Editing an antibody Fv against a Streptomyces hydrolase

The target is an alpha/beta hydrolase family protein from Streptomyces.

Target sequence: MTAGLVGVVLWQNSYDMDEQRVSIRHGGHTLHGVLAVPRDGRQRHGLVVYVHGDGPVDATHDDGYKPMWETNARAGYASLSWDKPGVAGAPGNWLDQSMDDRADEAAAAIAWARARPDIDGDRIGLWGASQAGWVLP

Starting Fv, numbered sequentially along each chain: VH: EVQLLESGGGLVQPGGSLRLSCAASGFTFSYGLFSWVRQAPGKGLEWVSAIELISDKTYYADSVKGRFTISRDNSKNTLYLQMNSLRAEDTAVYYCAKELDTEPYLLFWGQGTLVTVSS VL: DIQMTQSPSSLSASVGDRVTITCRASQSVGDVLNWYQQKPGKAPKLLIYAADNLASGVPSRFSGSGSGTDFTLTISSLQPEDFATYYCQQNDNVPLTFGQGTKVEIK

The two are predicted to dock like this:
């Protein structure tokens, strides 16, 4: 499972990307996320949206996603993920989410990203923490 | 040059009904929460209701649930609040307010419309 | 529901004073915490969004700090136009709740 890369991340204390906390409206609450943006001087970037596997996972998977995000940033792509419900202070409970609920969150995140001036809405892809990943368009 | 303008306030007896309107210009109804917020005379701000514009899901404060109904008409670019079974404690200035499309805060506010519920 | 508790409920200050207002949420709201200024007879005006971001057109004497449950609004040198009521508001989860307000009055 690609989510098992957390151990590799721990010896790399800084990353060649700009991380910002973001808040995404989804229904009656916000998704508490992190957007990592390339430091390549471009005004707009494609985006990879990271969808968590099982378990109580925060926006960075305890920083375990950051090596993959840095690789994407060096290729010119921004990366986005968010805390599961009930994790890191996010409202709700991830144990109560259906697959449809998780798909609805991803749809909200994609809609939010398309509204941003620094994201190329025509180049948004999904990545799944399980082996069932989504291919970039 | 986003503008919100509330109307429909007035004097009404307890148990009566009133419908507030919030005419919007300078943006389209596309994203975020669009809310009603009220302020009783000499009191603080109280969130009343919101509609989430992508999903059309509606939300209500416990104090108004079952009595108030929020709705919108996209063709008129207008938000509504139907207020039924009005009580004296509903007396307030009612504001409509819209959060910014990519940031969750109430940036745009109307001027308010006064609702007085009195015998 | 997330309750927002502001302190103090009122204060008296002189022009030039540093003013600090605190806001506590009953549970974490991350940084989705906003500050508004309201003058009598007017709609609220946004000052600070996302805990510490200054809204457009707001003077730099206003600043915000905090995350999670504890937040602070600071006015570094109070001006005559700053006498108003200030509200914090969590916009993280419905019901979107306001603090009870802090009235800043001239001494």
């Amino acid at each position: 499972m690609t989510a098992g890369l957390v151990g590799v991340v721990l010896w790399q204390n800084s990353y060649d990307m700009d991380e910002q906390r973001v808040s995404i409206r989804h229904g009656g609450h916000t998704l508490h996320g992190v957007l990592a943006v390339p430091r390549d001087g471009r005004q707009r970037h494609g985006l990879v949206v990271y969808v968590h596997g099982d378990g109580p996972v925060d926006a960075t998977h305890d920083d375990g996603y950051k090596p993959m995000w840095e690789t994407n940033a060096r290729a010119g792509y921004a990366s986005l993920s968010w805390d599961k419900p009930g994790v890191a202070g996010a409202p709700g409970n991830w144990l109560d989410q259906s697959m449809d609920d998780r798909a609805d969150e991803a749809a909200a995140a994609i809609a939010w990203a398309r509204a941003r001036p620094d994201i190329d809405g025509d180049r948004i892809g999904l990545w799944g923490a399980s082996q069932a990943g989504w291919v970039l368009p | 040059e986003v503008q919100l303008l509330e109307s429909g306030g007035g004097l009404v007896q307890p148990g009566g009904s009133l419908r507030l309107s919030c005419a919007a210009s300078g943006f389209t109804f596309s994203y975020g929460l669009f809310s009603w917020v009220r302020q009783a005379p000499g009191k603080g701000l109280e969130w009343v209701s919101a509609i989430e514009l992508i999903s059309d899901k509606t939300y209500y404060a416990d104090s108004v649930k079952g009595r108030f109904t929020i709705s919108r008409d996209n063709s008129k670019n207008t938000l509504y609040l139907q207020m039924n079974s009005l009580r004296a404690e509903d007396t307030a200035v009612y504001y409509c307010a819209k959060e910014l499309d990519t940031e969750p805060y109430l940036l745009f506010w109307g001027q308010g419309t006064l609702v007085t519920v009195s015998s | 529901d997330i309750q927002m508790t502001q302190s103090p409920s009122s204060l008296s200050a002189s022009v030039g004073d540093r003013v600090t207002i605190t806001c506590r949420a009953s549970q974490s709201v991350g940084d989705v915490l906003n500050w508004y200024q309201q003058k009598p007879g007017k709609a609220p005006k946004l000052l600070i969004y996302a805990a510490d971001n200054l809204a457009s057109g707001v003077p730099s004497r206003f600043s915000g700090s905090g995350s999670g449950t504890d937040f602070t609004l600071t006015i570094s040198s109070l001006q005559p136009e700053d006498f108003a009521t200030y509200y914090c508001q969590q916009n993280d989860n419905v019901p979107l709740t306001f603090g009870q307000g802090t009235k800043v009055e001239i001494k």

Every structure and binding outcome here is predicted by computation, and none has been measured.

The first candidate makes two edits, heavy E99->P and light S28->Q. Heavy E99, in CDR-H3, forms a salt bridge with target R25, while light S28, in CDR-L1, grazes target G89. The result is expected to be a weaker binder than the starting design, which remains the reference, the best design so far. Neither new residue holds a steady contact. Losing the charge pair is the likely cost, though the two edits are not separated here.

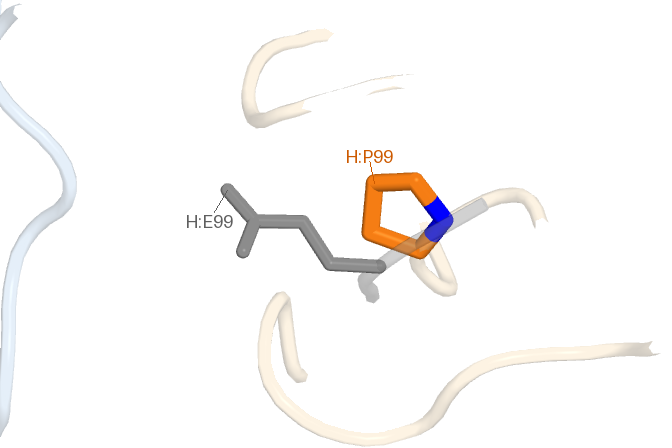
Heavy E99->P, with the old binder laid onto the new pose, the old side chain gray, the new one orange and no target residue (otherwise blue) near enough to draw. Only one of the repeated predictions is pictured each time, with dashes for its possible hydrogen bonds; the text goes by what most predictions agree on, which may be fewer bonds.

Heavy E99->H changes the partner of target R25 on its own. Again, a weaker binder is expected. Histidine makes no lasting contact, and the binder also loses some packing on target G27 and H29. A mostly neutral side chain probably cannot replace a carboxylate beside arginine.

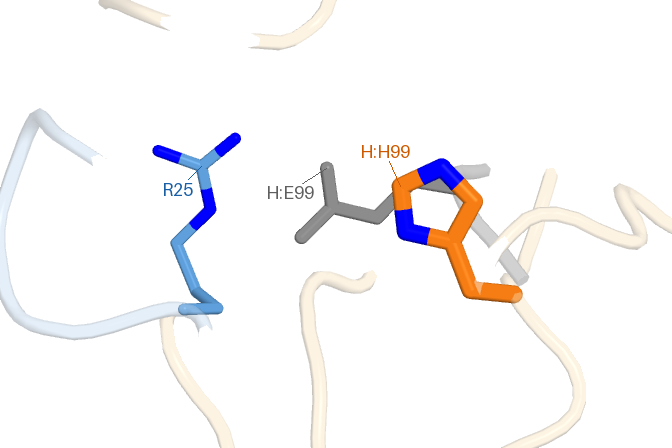
Heavy E99->H beside target R25.

Next come heavy P104->L and light N91->L. The CDR-H3 proline rests against target S23 and T30, and the CDR-L3 asparagine hydrogen-bonds through its backbone to target R25. Predicted binding is about the same, so neither edit is kept. Heavy L104 only brushes target S23, while light L91 retains the bond, as a main-chain interaction often can when the side chain changes.

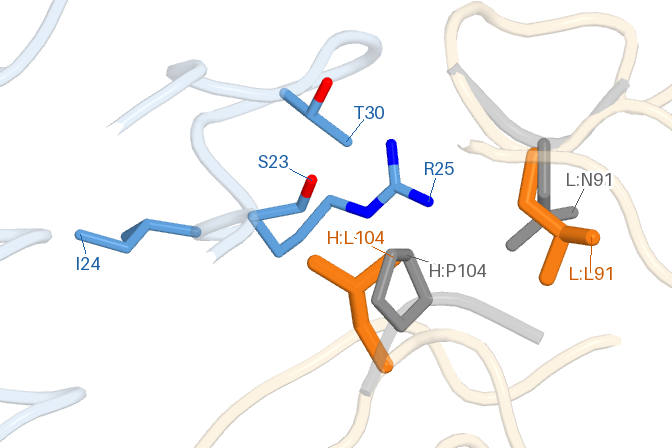
Heavy P104->L and light N91->L with target S23, I24, R25 and T30.

Heavy P104->Q puts a polar side chain in place of the same proline over target S23 and T30. This candidate is expected to bind much like the reference. Glutamine finds no steady partner, which suggests that the proline's packing is dispensable or offset by small shifts elsewhere.

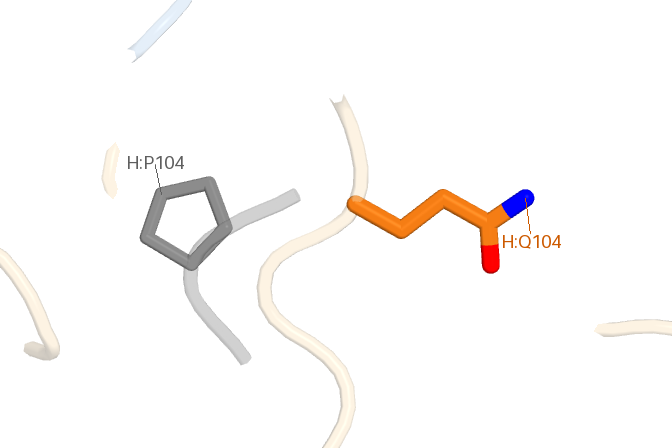
Heavy P104->Q, with the old binder laid onto the new pose and no target residue close enough to draw.

Heavy G32->P and heavy E52->D alter a CDR-H1 glycine that skims target R25 and a CDR-H2 glutamate lying against target G27. Expected binding hardly moves, and the reference stays. The proline packs against target R25 and the aspartate adds a hydrogen bond to the target G27 backbone. However, heavy Y31 loses its hold on target R25, so gains and losses may cancel.

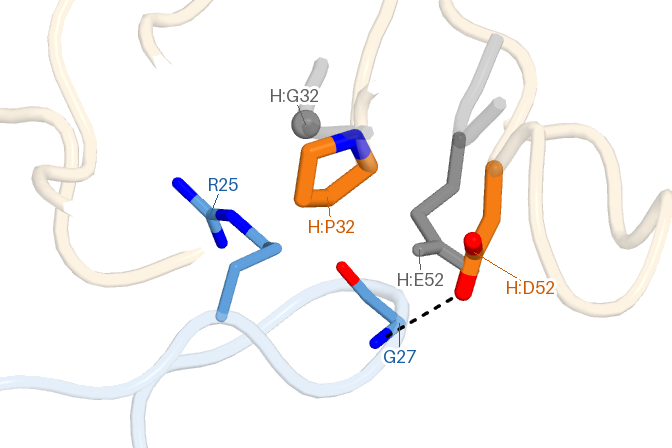
Heavy G32->P and E52->D with target R25 and G27.

Another candidate pairs heavy T102->L with light D92->T. Heavy T102, in CDR-H3, touches target A115 and bonds through its backbone to target W112. Light D92, in CDR-L3, hydrogen-bonds to target T30 and H32. The pair is expected to be a comparable binder and is set aside. Leucine adds packing on target W112 and R116, while threonine keeps the aspartate's bonds and adds a backbone bond to target R25. Heavy Y31 again lets go of that arginine, possibly offsetting the gains.

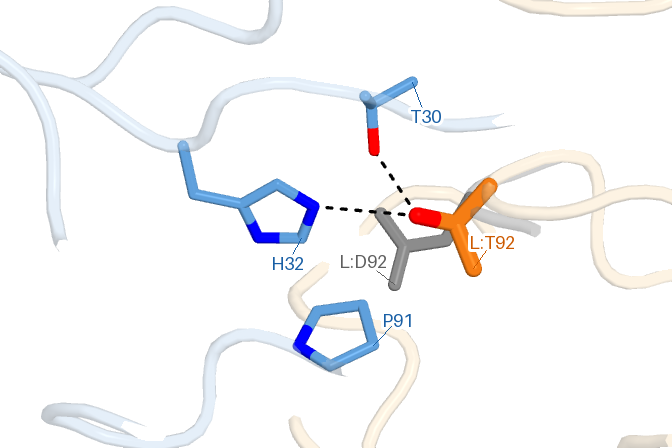
Light D92->T with target T30, H32 and P91.

Heavy Y59->R arrives together with heavy E99->S. The CDR-H2 tyrosine covers target G27 and G28 and bonds to the latter's backbone, and the glutamate pairs with target R25. A much weaker binder is expected. The complex cannot be modelled reliably, so the new contacts are unknown. Removing an acid while adding a positive charge plausibly suits this arginine-bearing site poorly, but neither edit can be blamed alone.

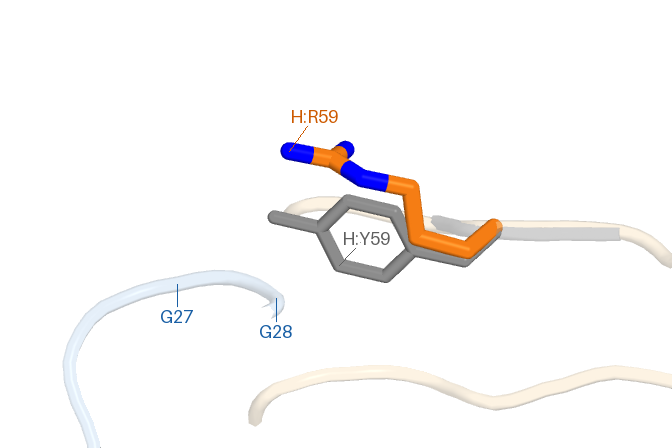
Heavy Y59->R, laid onto the earlier design's pose, with target G27 and G28.

Light S28->I replaces the serine that just reaches target G89. The prediction is essentially unchanged. Isoleucine makes the same glancing contact, probably too peripheral for extra hydrophobic bulk to matter.

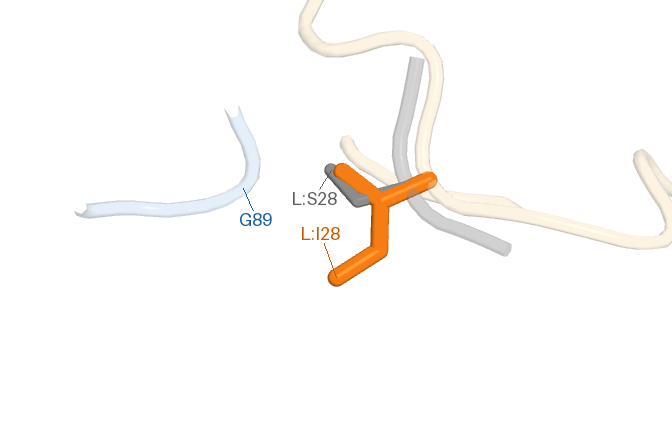
Light S28->I near target G89.

Heavy I54->W and light V32->L enlarge two loosely engaged residues, one in CDR-H2 near target A111, the other in CDR-L1 near target S23, T30 and H32. The candidate is expected to be neither stronger nor weaker, and is not kept. Tryptophan spreads over the target's helical A107, A108 and A111, and leucine meets target T30. Light D92 loses its side-chain bonds to target T30 and H32, which may cancel the benefit.

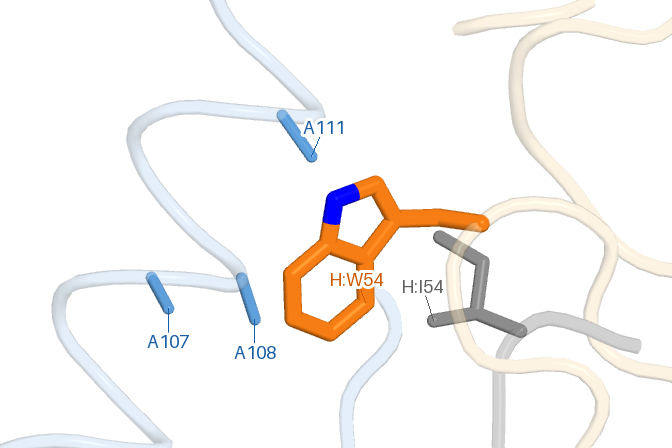
Heavy I54->W with target A107, A108 and A111.

Light D31->M and light N93->V swap out a CDR-L1 aspartate grazing target S23 and a CDR-L3 asparagine resting on target H29. Predicted binding stays level with the reference, still the starting design. Methionine makes no stable contact, and valine takes over the packing on target H29, which apparently needs no polar partner.

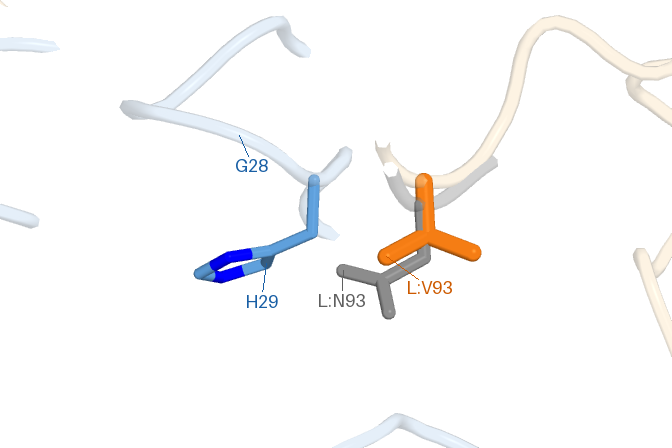
Light N93->V with target G28 and H29.

Heavy E52->Y returns to the glutamate lying against target G27. This candidate is expected to be a stronger binder and becomes the reference. Tyrosine lies along target R25, H26 and G27 and hydrogen-bonds to the arginine's backbone. Its broad ring and hydroxyl likely suit the end of this strand, covering surface that neither glutamate nor aspartate does.

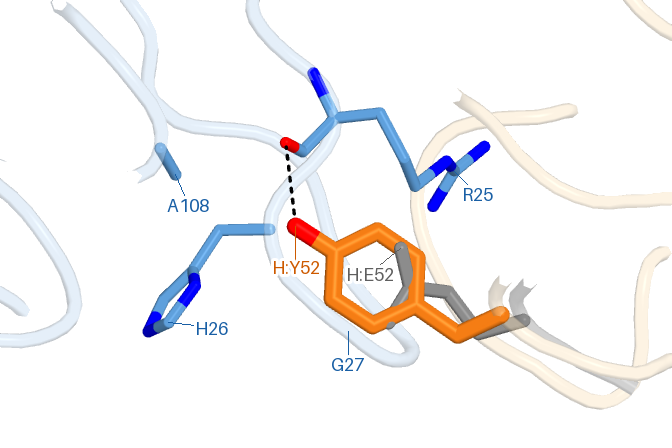
Heavy E52->Y with target R25, H26, G27 and A108.

Heavy L107->A trims a CDR-H3 residue that has no persistent contact with the target. A stronger binder is expected, and the edit joins heavy Y52 in the reference. Alanine makes no steady contact either, so the contacts do not explain the gain. An effect on how the loop sits is one possibility.

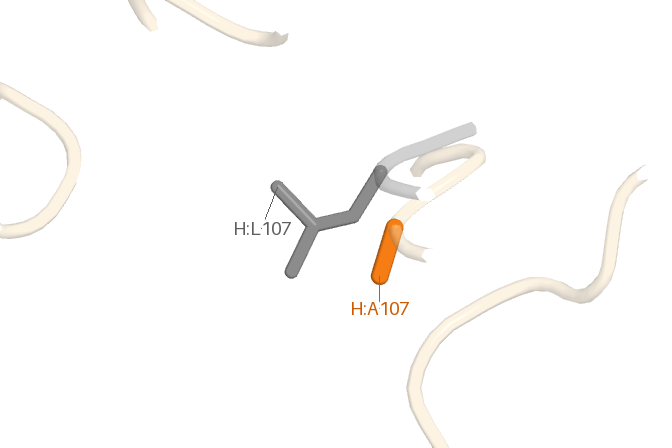
Heavy L107->A, with no target residue close enough to draw.

Heavy I54->L and heavy T102->W both face the target's helix. In the current reference, the isoleucine brushes target A108, while the threonine touches target A115 and R116 and bonds through its backbone to target W112. Together they are expected to make a stronger binder, and both carry forward. Leucine settles on target A108 and A111. Tryptophan keeps the backbone bond and covers target W112, A115, R116 and P117, and heavy D101 now meets target A115 too. Burying more of this largely nonpolar patch is the likely reason, though each edit's share is unknown.

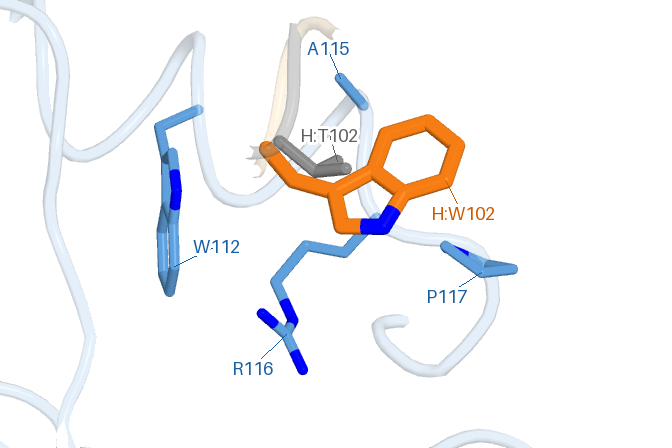
Heavy T102->W with target W112, A115, R116 and P117.

Heavy W102->Y exchanges the ring that now covers target W112, A115, R116 and P117. Expected binding is similar, and tryptophan stays. Tyrosine reproduces both the packing and the backbone bond, suggesting that either large aromatic will serve.

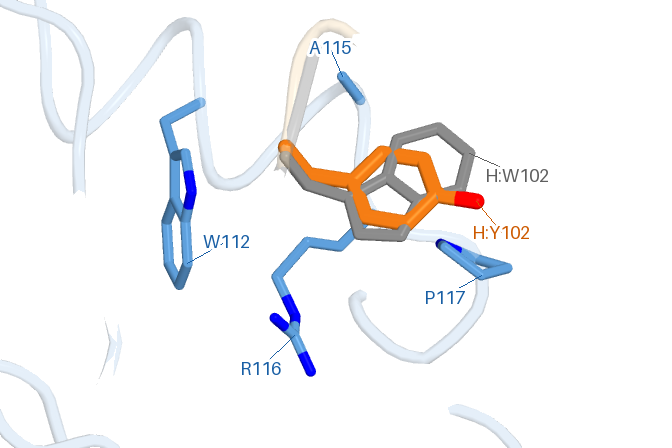
Heavy W102->Y with target W112, A115, R116 and P117.

Light D31->Y revisits the aspartate at the fringe of target S23. It is expected to be an equivalent binder, so the reference holds. Tyrosine leans on target R21, which also gains a salt bridge with light D52. These added contacts leave the flat outcome unexplained.

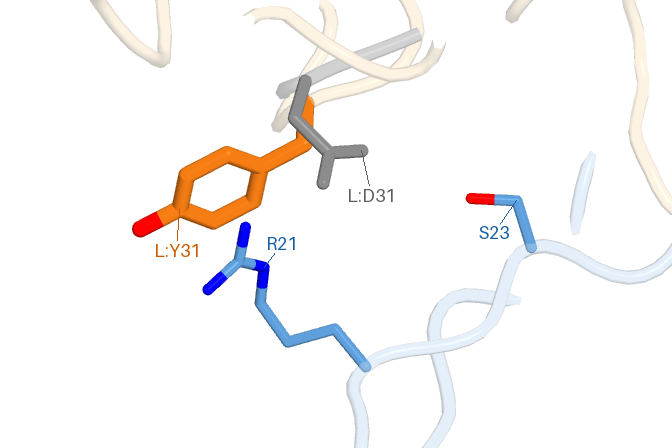
Light D31->Y with target R21 and S23.

Heavy E99->L and heavy P104->L replace the glutamate paired with target R25 and the proline on target S23 and T30. This candidate is expected to be a far weaker binder. Heavy L99 scarcely reaches the arginine, although heavy L104 packs against target S23, R25 and T30. Since heavy P104->L is tolerated in an earlier pairing, the missing salt bridge is the likelier cause.

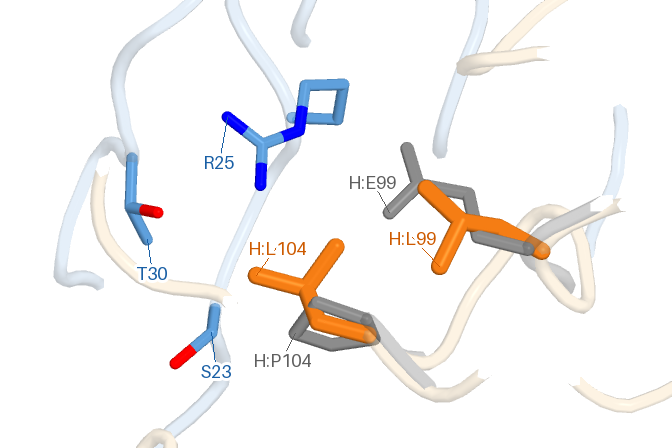
Heavy E99->L and P104->L with target S23, R25 and T30.

Heavy Y59->W enlarges the ring that covers target G27 and G28 and bonds to the latter's backbone. No real change in binding is expected, and tyrosine is retained. Tryptophan keeps the packing without the hydrogen bond, so a flat face against the glycines probably matters more than the hydroxyl.

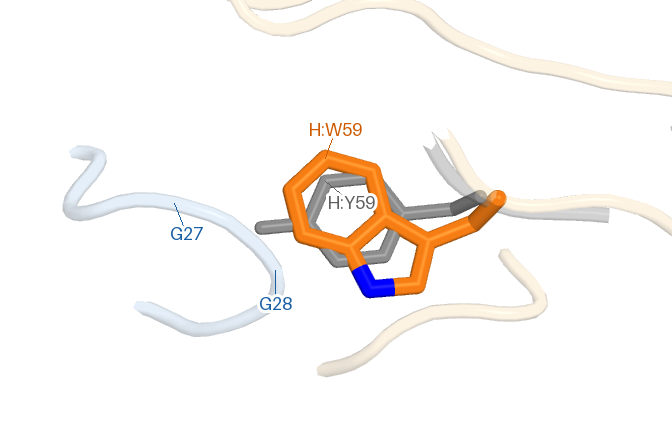
Heavy Y59->W with target G27 and G28.

The best design overall carries heavy E52->Y, I54->L, T102->W and L107->A, with the light chain unchanged. Its interface is modelled with confidence, and it is expected to be a much stronger binder than the start.

Final sequence: VH: EVQLLESGGGLVQPGGSLRLSCAASGFTFSYGLFSWVRQAPGKGLEWVSAIYLLSDKTYYADSVKGRFTISRDNSKNTLYLQMNSLRAEDTAVYYCAKELDWEPYLAFWGQGTLVTVSS VL: DIQMTQSPSSLSASVGDRVTITCRASQSVGDVLNWYQQKPGKAPKLLIYAADNLASGVPSRFSGSGSGTDFTLTISSLQPEDFATYYCQQNDNVPLTFGQGTKVEIK

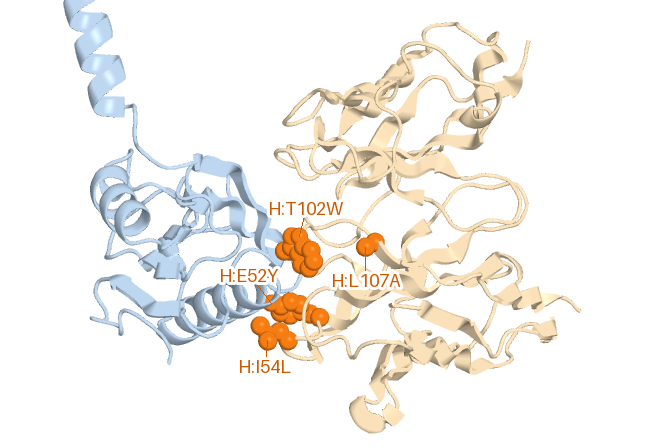
The final complex, with the target pale blue, the binder pale orange and the side chains that differ from the start as orange spheres.

The predictions favor a binder built around target R25, with glutamate at heavy 99 to pair with its charge and heavy Y31 and L33 packed alongside. They favor aromatics over the adjoining strand and glycine turn: tyrosine at heavy 52, and tyrosine or tryptophan at heavy 59. On the target's helix and the loop after it, they favor leucine at heavy 54 together with a large aromatic at heavy 102. Alanine is preferred to leucine at heavy 107, for reasons the contacts do not reveal.

Light 91, 92 and 94 hold target R25, T30 and G28 largely through backbone hydrogen bonds, and the candidates that edit the light chain or heavy 104 bring no predicted gain. Extra contacts seem to help little when they cost existing ones at heavy Y31 or light D92. The main thing to avoid is giving up heavy E99, since every candidate that replaces it is expected to be a weaker binder.